# Nanobody changes against an ABM domain-containing protein

The surface this nanobody covers is a helical stretch and a neighboring strand on an ABM domain-containing protein from Alphaproteobacteria. It mixes charged side chains with aromatic ones and exposed backbone.

Target: MAIMMISDVAGQSVEGYERVLETVQPHYADAQGFLMHSAHATEGGWRIVEVWESREDAGRFFAQHVAPNLPKGIQPKARFESLHTLVRR

Starting nanobody: EVQLVESGGGLVQAGGSLRLSCAASGFTSNERIGTWYRQAPGKEREWVAAIDSSGNATYADSVKGRFTISRDNSKNTVYLQMNSLKPEDTAVYYCNVFGLGPNGEWTDYWGQGTQVTVSS

Predicted structure:
Amino acid sequence: MAIMMISDVAGQSVEGYERVLETVQPHYADAQGFLMHSAHATEGGWRIVEVWESREDAGRFFAQHVAPNLPKGIQPKARFESLHTLVRR
Amino acid sequence: EVQLVESGGGLVQAGGSLRLSCAASGFTSNERIGTWYRQAPGKEREWVAAIDSSGNATYADSVKGRFTISRDNSKNTVYLQMNSLKPEDTAVYYCNVFGLGPNGEWTDYWGQGTQVTVSS
């Protein structure tokens, strides 16, 4: 059963998000359990919404690829929600 | 409050061994991913090894066969056994734990780092 990760990244800018994405994006194709990445600006920073096959898969990817590339002082805060249904093109 | 305390660093001759420890406190769930990173002077931080809550370990290619990551859930501690050390392994080693914090949110937490120096 797929899981949705909702991550709020306080203080992140569009430039900061794009810089991290540039480094991380090539790794999604081989990431175990990766299904979808989306992101949008919020009043206080950026919000990441991803879909993974498991919380462990999302956490592993974060540890290996995202955490080492975050700007100083940027600490994402996430929650996970189980998805009842996922329909993809 | 979540705290991570690293220990076990030091000076060692090439070919020697060290064991790093990362003791964790303040987490509200056993579902955690422990990770070691390292950073040499003037270089980018490098991912070294990770272990998930089921005990599955992964390693960077540069350390496979020489380093072993493990965990002891009864002590809330993650270990990095480093064998056959080379001068290129010289760095500050950082522990990182991704897990559920006291505020109900998932995030990563960092230790202060421990110096490992490998002399030739």

Every structure and effect here comes from prediction, so real binding may differ. Numbering is sequential along each chain, with no antibody scheme. Each variant is built on and compared with the template, meaning the best design so far. Changed residues always belong to the binder.

## T35->S and E105->K

T35 in CDR1 grazes target A63, and E105 in CDR3 lies against target K77. The predicted effect of T35->S with E105->K is that binding gets much weaker. No reliable pose emerges. A lysine beside K77 could be repelled, though the serine may also contribute.

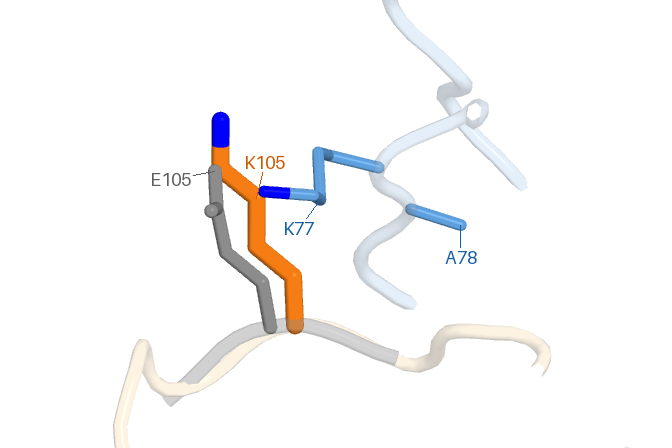
E105->K overlaid on the template's pose near K77 and A78, with the old side chain gray, the new one orange and target residues blue. Only one of the repeated predictions is pictured each time, with dashes for its possible hydrogen bonds; some don't hold up in repeat predictions, and the text doesn't count them.

## E31->I and D52->T

E31 forms a salt bridge with target R55, while D52 in CDR2 forms one with target R60. If E31->I and D52->T are introduced, binding is predicted to weaken sharply. The complex becomes uncertain, plausibly because neither arginine keeps its acidic partner.

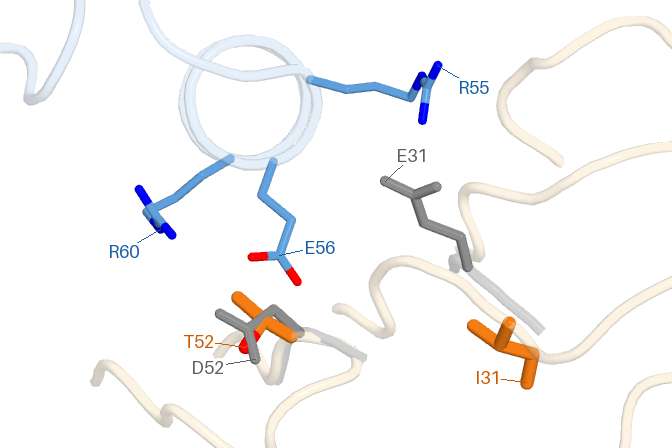
E31->I and D52->T overlaid on the template's pose near R55, E56 and R60.

## F98->T

F98 in CDR3 rests on target G59, F62 and F80. For F98->T, the computed consequence is a large loss in complex formation. No dependable pose remains. Threonine is probably too small and polar to cover this hydrophobic patch.

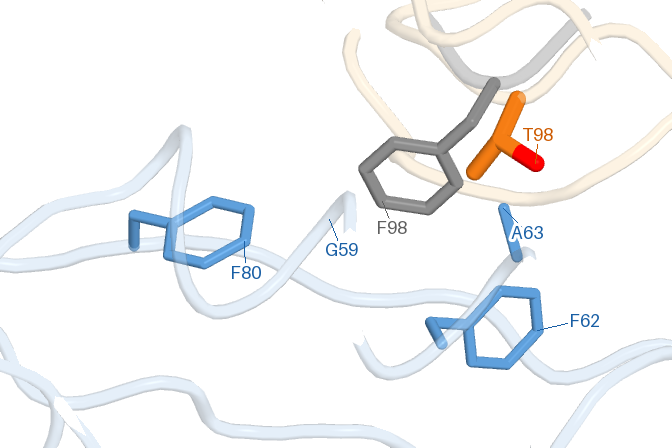
F98->T with target G59, F62, A63 and F80.

## E105->Q and T107->H

E105 touches target K77, as does T107, which also hydrogen bonds to target Q75 and the P76 backbone. Together, E105->Q and T107->H are expected to weaken binding. The binder's placement is unclear. Histidine may fit poorly where the small hydroxyl sat, but neither change is isolated.

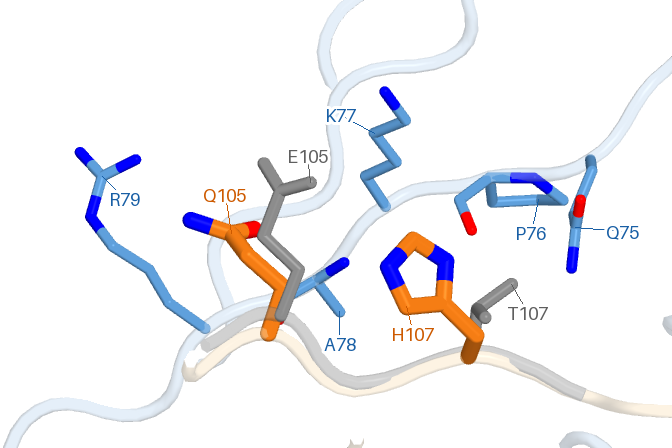
E105->Q and T107->H along target Q75 to R79.

## I33->L and T107->R

I33 sits against target G59, and T107 spans target Q75 to K77. With I33->L and T107->R introduced, predicted binding weakens. L33 still meets G59. R107 keeps a bond to Q75 but leaves P76 and K77, and binder F98 loses target F62. Those losses may outweigh new framework contacts with target A63 and A67.

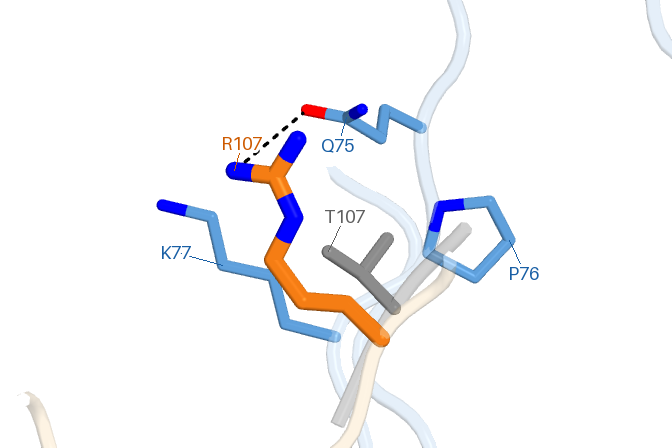
T107->R with target Q75, P76 and K77.

## E105->L

E105 lies against target K77 without forming a salt bridge. The modelled result of E105->L is a gain in binding, and this variant becomes the template. Leucine also touches K77, perhaps suiting the lysine's hydrocarbon stem better than a carboxylate does. Binder T107 loses its hydrogen bonds, however, so the contacts do not fully explain the gain.

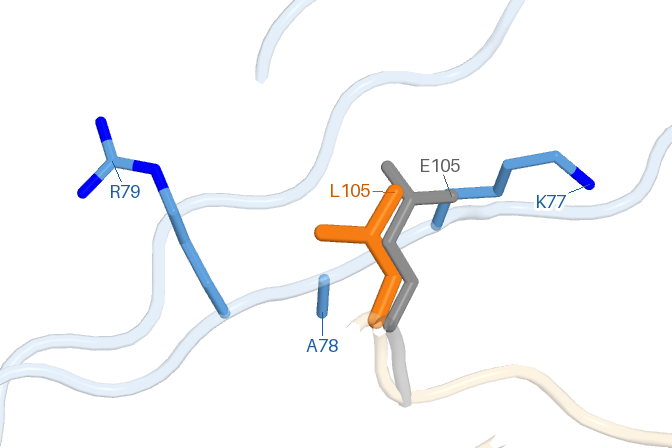
E105->L with target K77, A78 and R79.

## D52->N

D52 pairs with target R60, close to the acidic target E56. The expected effect of D52->N is that binding gets neither stronger nor weaker, so the template stays. Asparagine gives up the salt bridge but hydrogen bonds to E56, apparently an even trade.

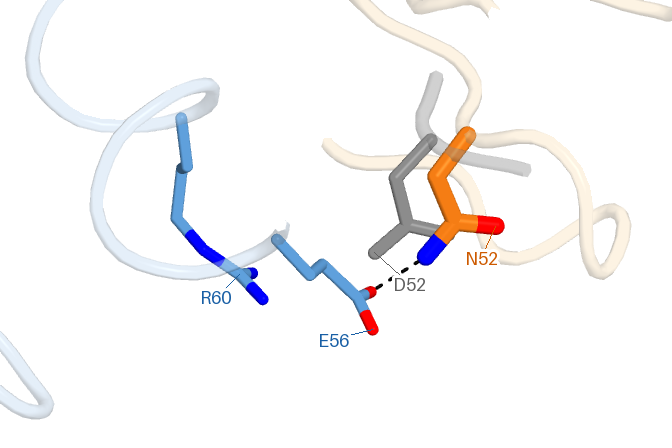
D52->N with target E56 and R60.

## D52->I and S53->K

D52 bridges to target R60, and S53 hydrogen bonds to target E56. If D52->I and S53->K go in, binding is expected to fall steeply. I52 leans on E56, while K53 hardly reaches it despite the opposite charge. Unlike with asparagine, no polar bond from these positions replaces what is lost, which may explain the difference.

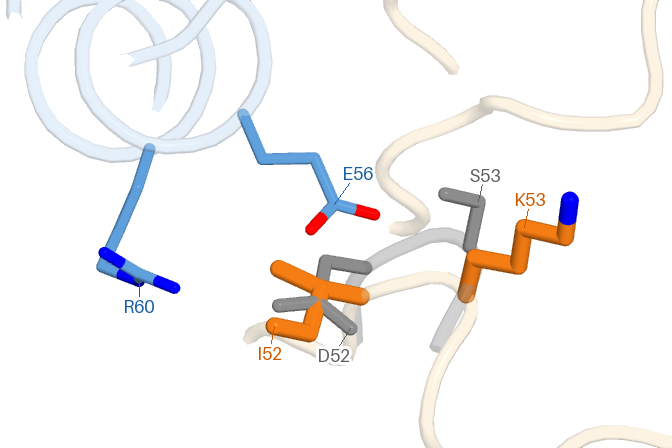
D52->I and S53->K with target E56 and R60.

## I33->A

I33 covers target G59 on the helix. The predicted consequence of I33->A is a large loss of binding. Alanine makes no lasting contact. Since glycine has no side chain, the binder probably has to supply the bulk here.

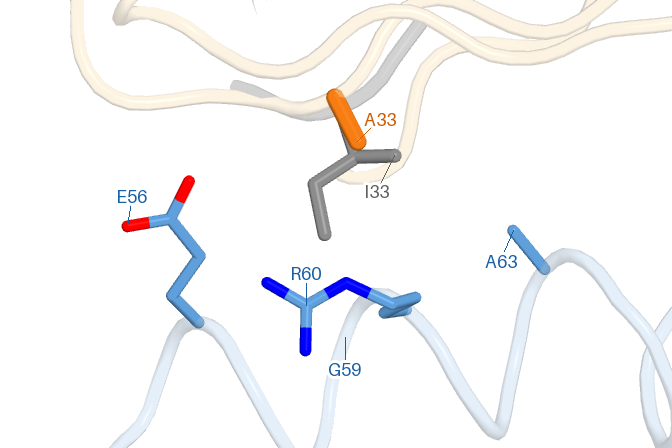
I33->A with target E56, G59, R60 and A63.

## T58->Y and N103->D

T58 in CDR2 has no stable contact, and N103 in CDR3 only brushes target K77. The predicted effect of T58->Y with N103->D is that binding gets stronger, and both join the template. Y58 lies against target R60, D103 forms a salt bridge with K77, and binder T107 regains its hydrogen bonds. An aromatic ring suits arginine and an acid suits lysine, so either change could be responsible.

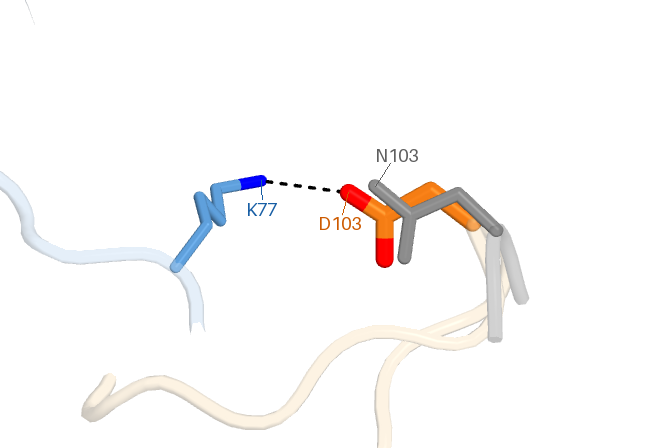
N103->D with target K77.

## I33->P and Y109->K

I33 rests on target G59, while Y109 just reaches target Q75. Introducing I33->P and Y109->K is predicted to weaken binding greatly. Neither new residue holds a contact, and the pose shifts. Some contacts form elsewhere, but binder E31 loses its bridge to target R55, and binder F98 leaves target F62 and F80. Proline may distort CDR1, though the lysine could matter too.

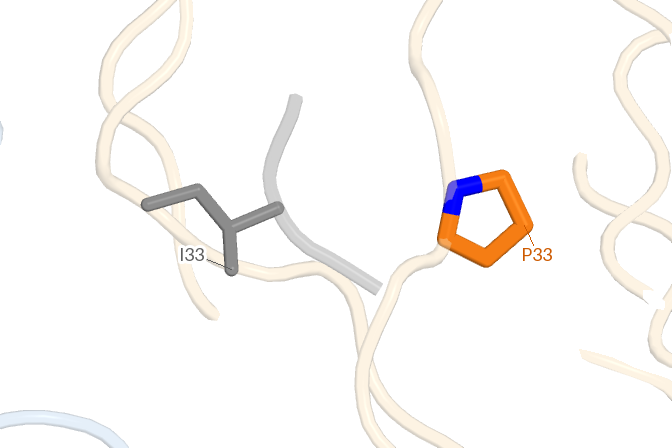
I33->P, with the template overlaid on the variant's pose and no target residue near enough to draw.

## Y109->T

Y109 makes only a glancing contact with target Q75. Alone, Y109->T brings a computed loss of binding. Threonine has no persistent contact, and the binder shifts: its Y37 trades target A63 and P68 for A67, and its W47 leaves target Q64. The tyrosine may support the binder's shape, since its own contact explains little.

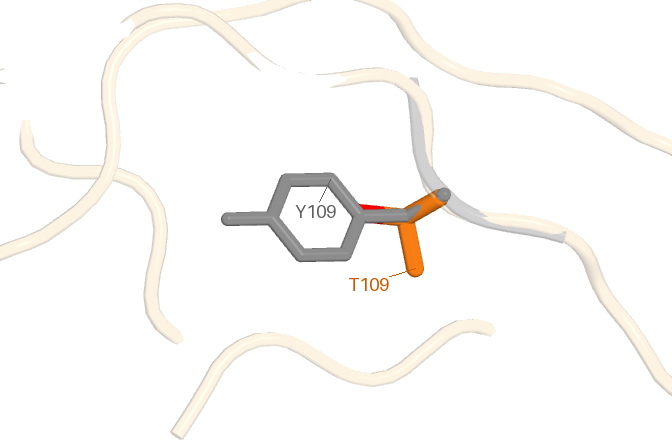
Y109->T, with the template overlaid on the variant's pose and no target residue near enough to draw.

## S54->Y and T107->Y

S54 skims target E56, and T107 hydrogen bonds to target Q75 and P76. The expected effect of S54->Y with T107->Y is that binding gets far weaker. Y54 lies on E56 and Y107 on target Q75 and K77, but both hydrogen bonds vanish, as does the bridge from binder D103 to K77. Added bulk seems a poor substitute for these polar links.

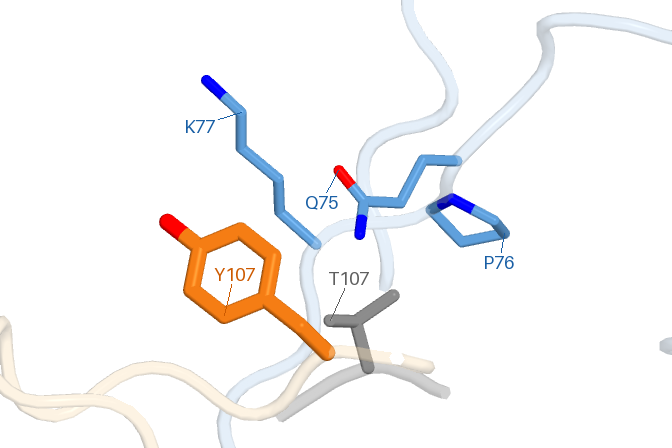
T107->Y with target Q75, P76 and K77.

## F98->P and T107->K

F98 covers target G59, F62 and F80, while T107 contacts target Q75 to K77. If F98->P and T107->K are introduced, modelled binding drops drastically. No trustworthy pose is found. Proline could disturb the base of CDR3, and lysine could repel K77.

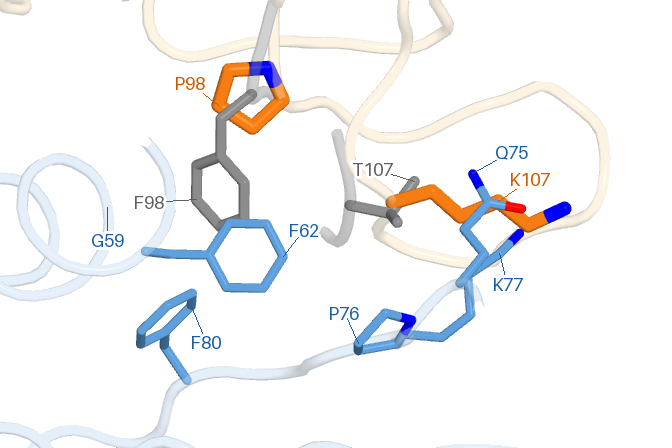
F98->P and T107->K overlaid on the template's pose near G59, F62, F80 and Q75 to K77.

## E31->D and F98->L

E31 bridges to target R55, and F98 meets target G59, F62 and F80. The predicted consequence of E31->D with F98->L is a gain, and both enter the template. D31 keeps the bridge, although it sits near target E56, and L98 retains only G59. Leucine presumably preserves hydrophobic bulk that threonine lacks, but the contacts do not account for the improvement.

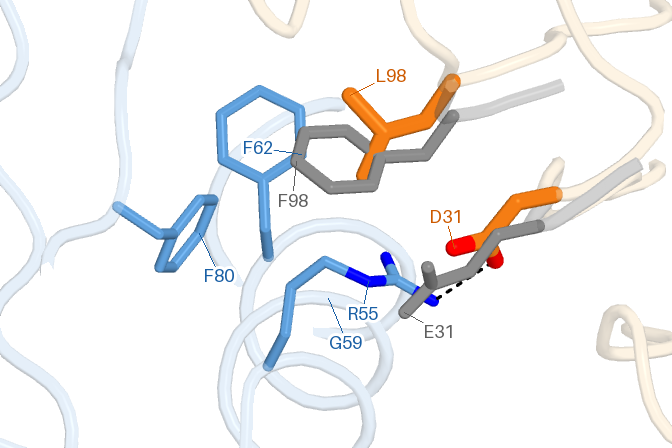
E31->D and F98->L with target R55, G59, F62 and F80.

## R32->Y, I33->L, N56->R and D108->M

R32 and N56 have no lasting target contacts, and I33 rests on target G59. D108 lies on target F62, with its backbone bonded to target Q75. Together, R32->Y, I33->L, N56->R and D108->M are expected to strengthen binding, and all are kept.

Y32 and R56 stay clear of the target, and L33 lightly touches target G59, R60 and A63. M108 keeps the backbone bond and covers F62 and target A67, which binder W110 leaves. Methionine plausibly suits this nonpolar spot better than aspartate, but no change is tested alone.

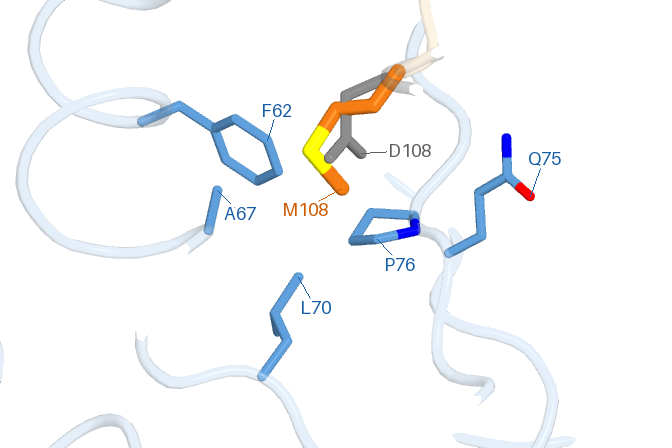
D108->M with target F62, A67, L70, Q75 and P76.

## What the predictions favor

That last variant is the best overall, with a confidently modelled interface and far stronger predicted binding than the start.

Final nanobody: EVQLVESGGGLVQAGGSLRLSCAASGFTSNDYLGTWYRQAPGKEREWVAAIDSSGRAYYADSVKGRFTISRDNSKNTVYLQMNSLKPEDTAVYYCNVLGLGPDGLWTMYWGQGTQVTVSS

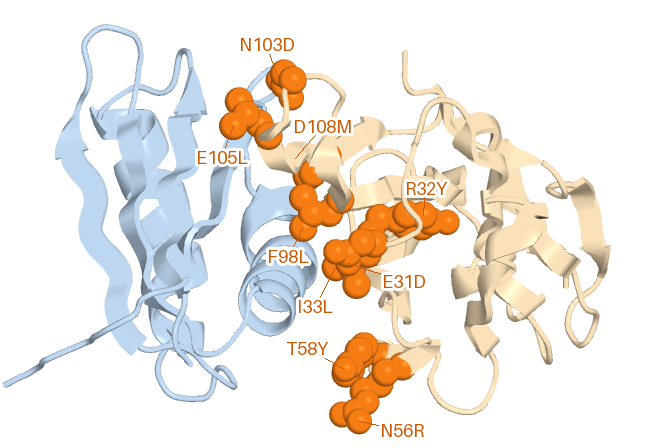
The final complex, with the target pale blue, the binder pale orange and side chains that differ from the start as orange spheres.

The predictions favor sizable hydrophobic side chains over the target's nonpolar patch: binder L98 on G59 and F62, and M108 on F62 and A67. Two constants go untested: binder W106 covers target R55 and F80 and pairs with the A78 backbone, while framework Y37 and W47 hold target A63, Q64 and P68.

Around that core, target R55 takes an acid at binder position 31, and target R60 a tyrosine at 58. Target K77 takes an acid at 103 and leucine at 105. Binder position 107 favors threonine, whose small hydroxyl-bearing side chain suits hydrogen bonding by target Q75 and P76.

In the binder, avoid shrinking 33 or 98 to alanine or threonine, respectively, and keep Y109. Prolines at 33 or 98, isoleucine or threonine at 52, and large or positive residues at 107 also accompany weaker predicted binding, though only in combination with other changes.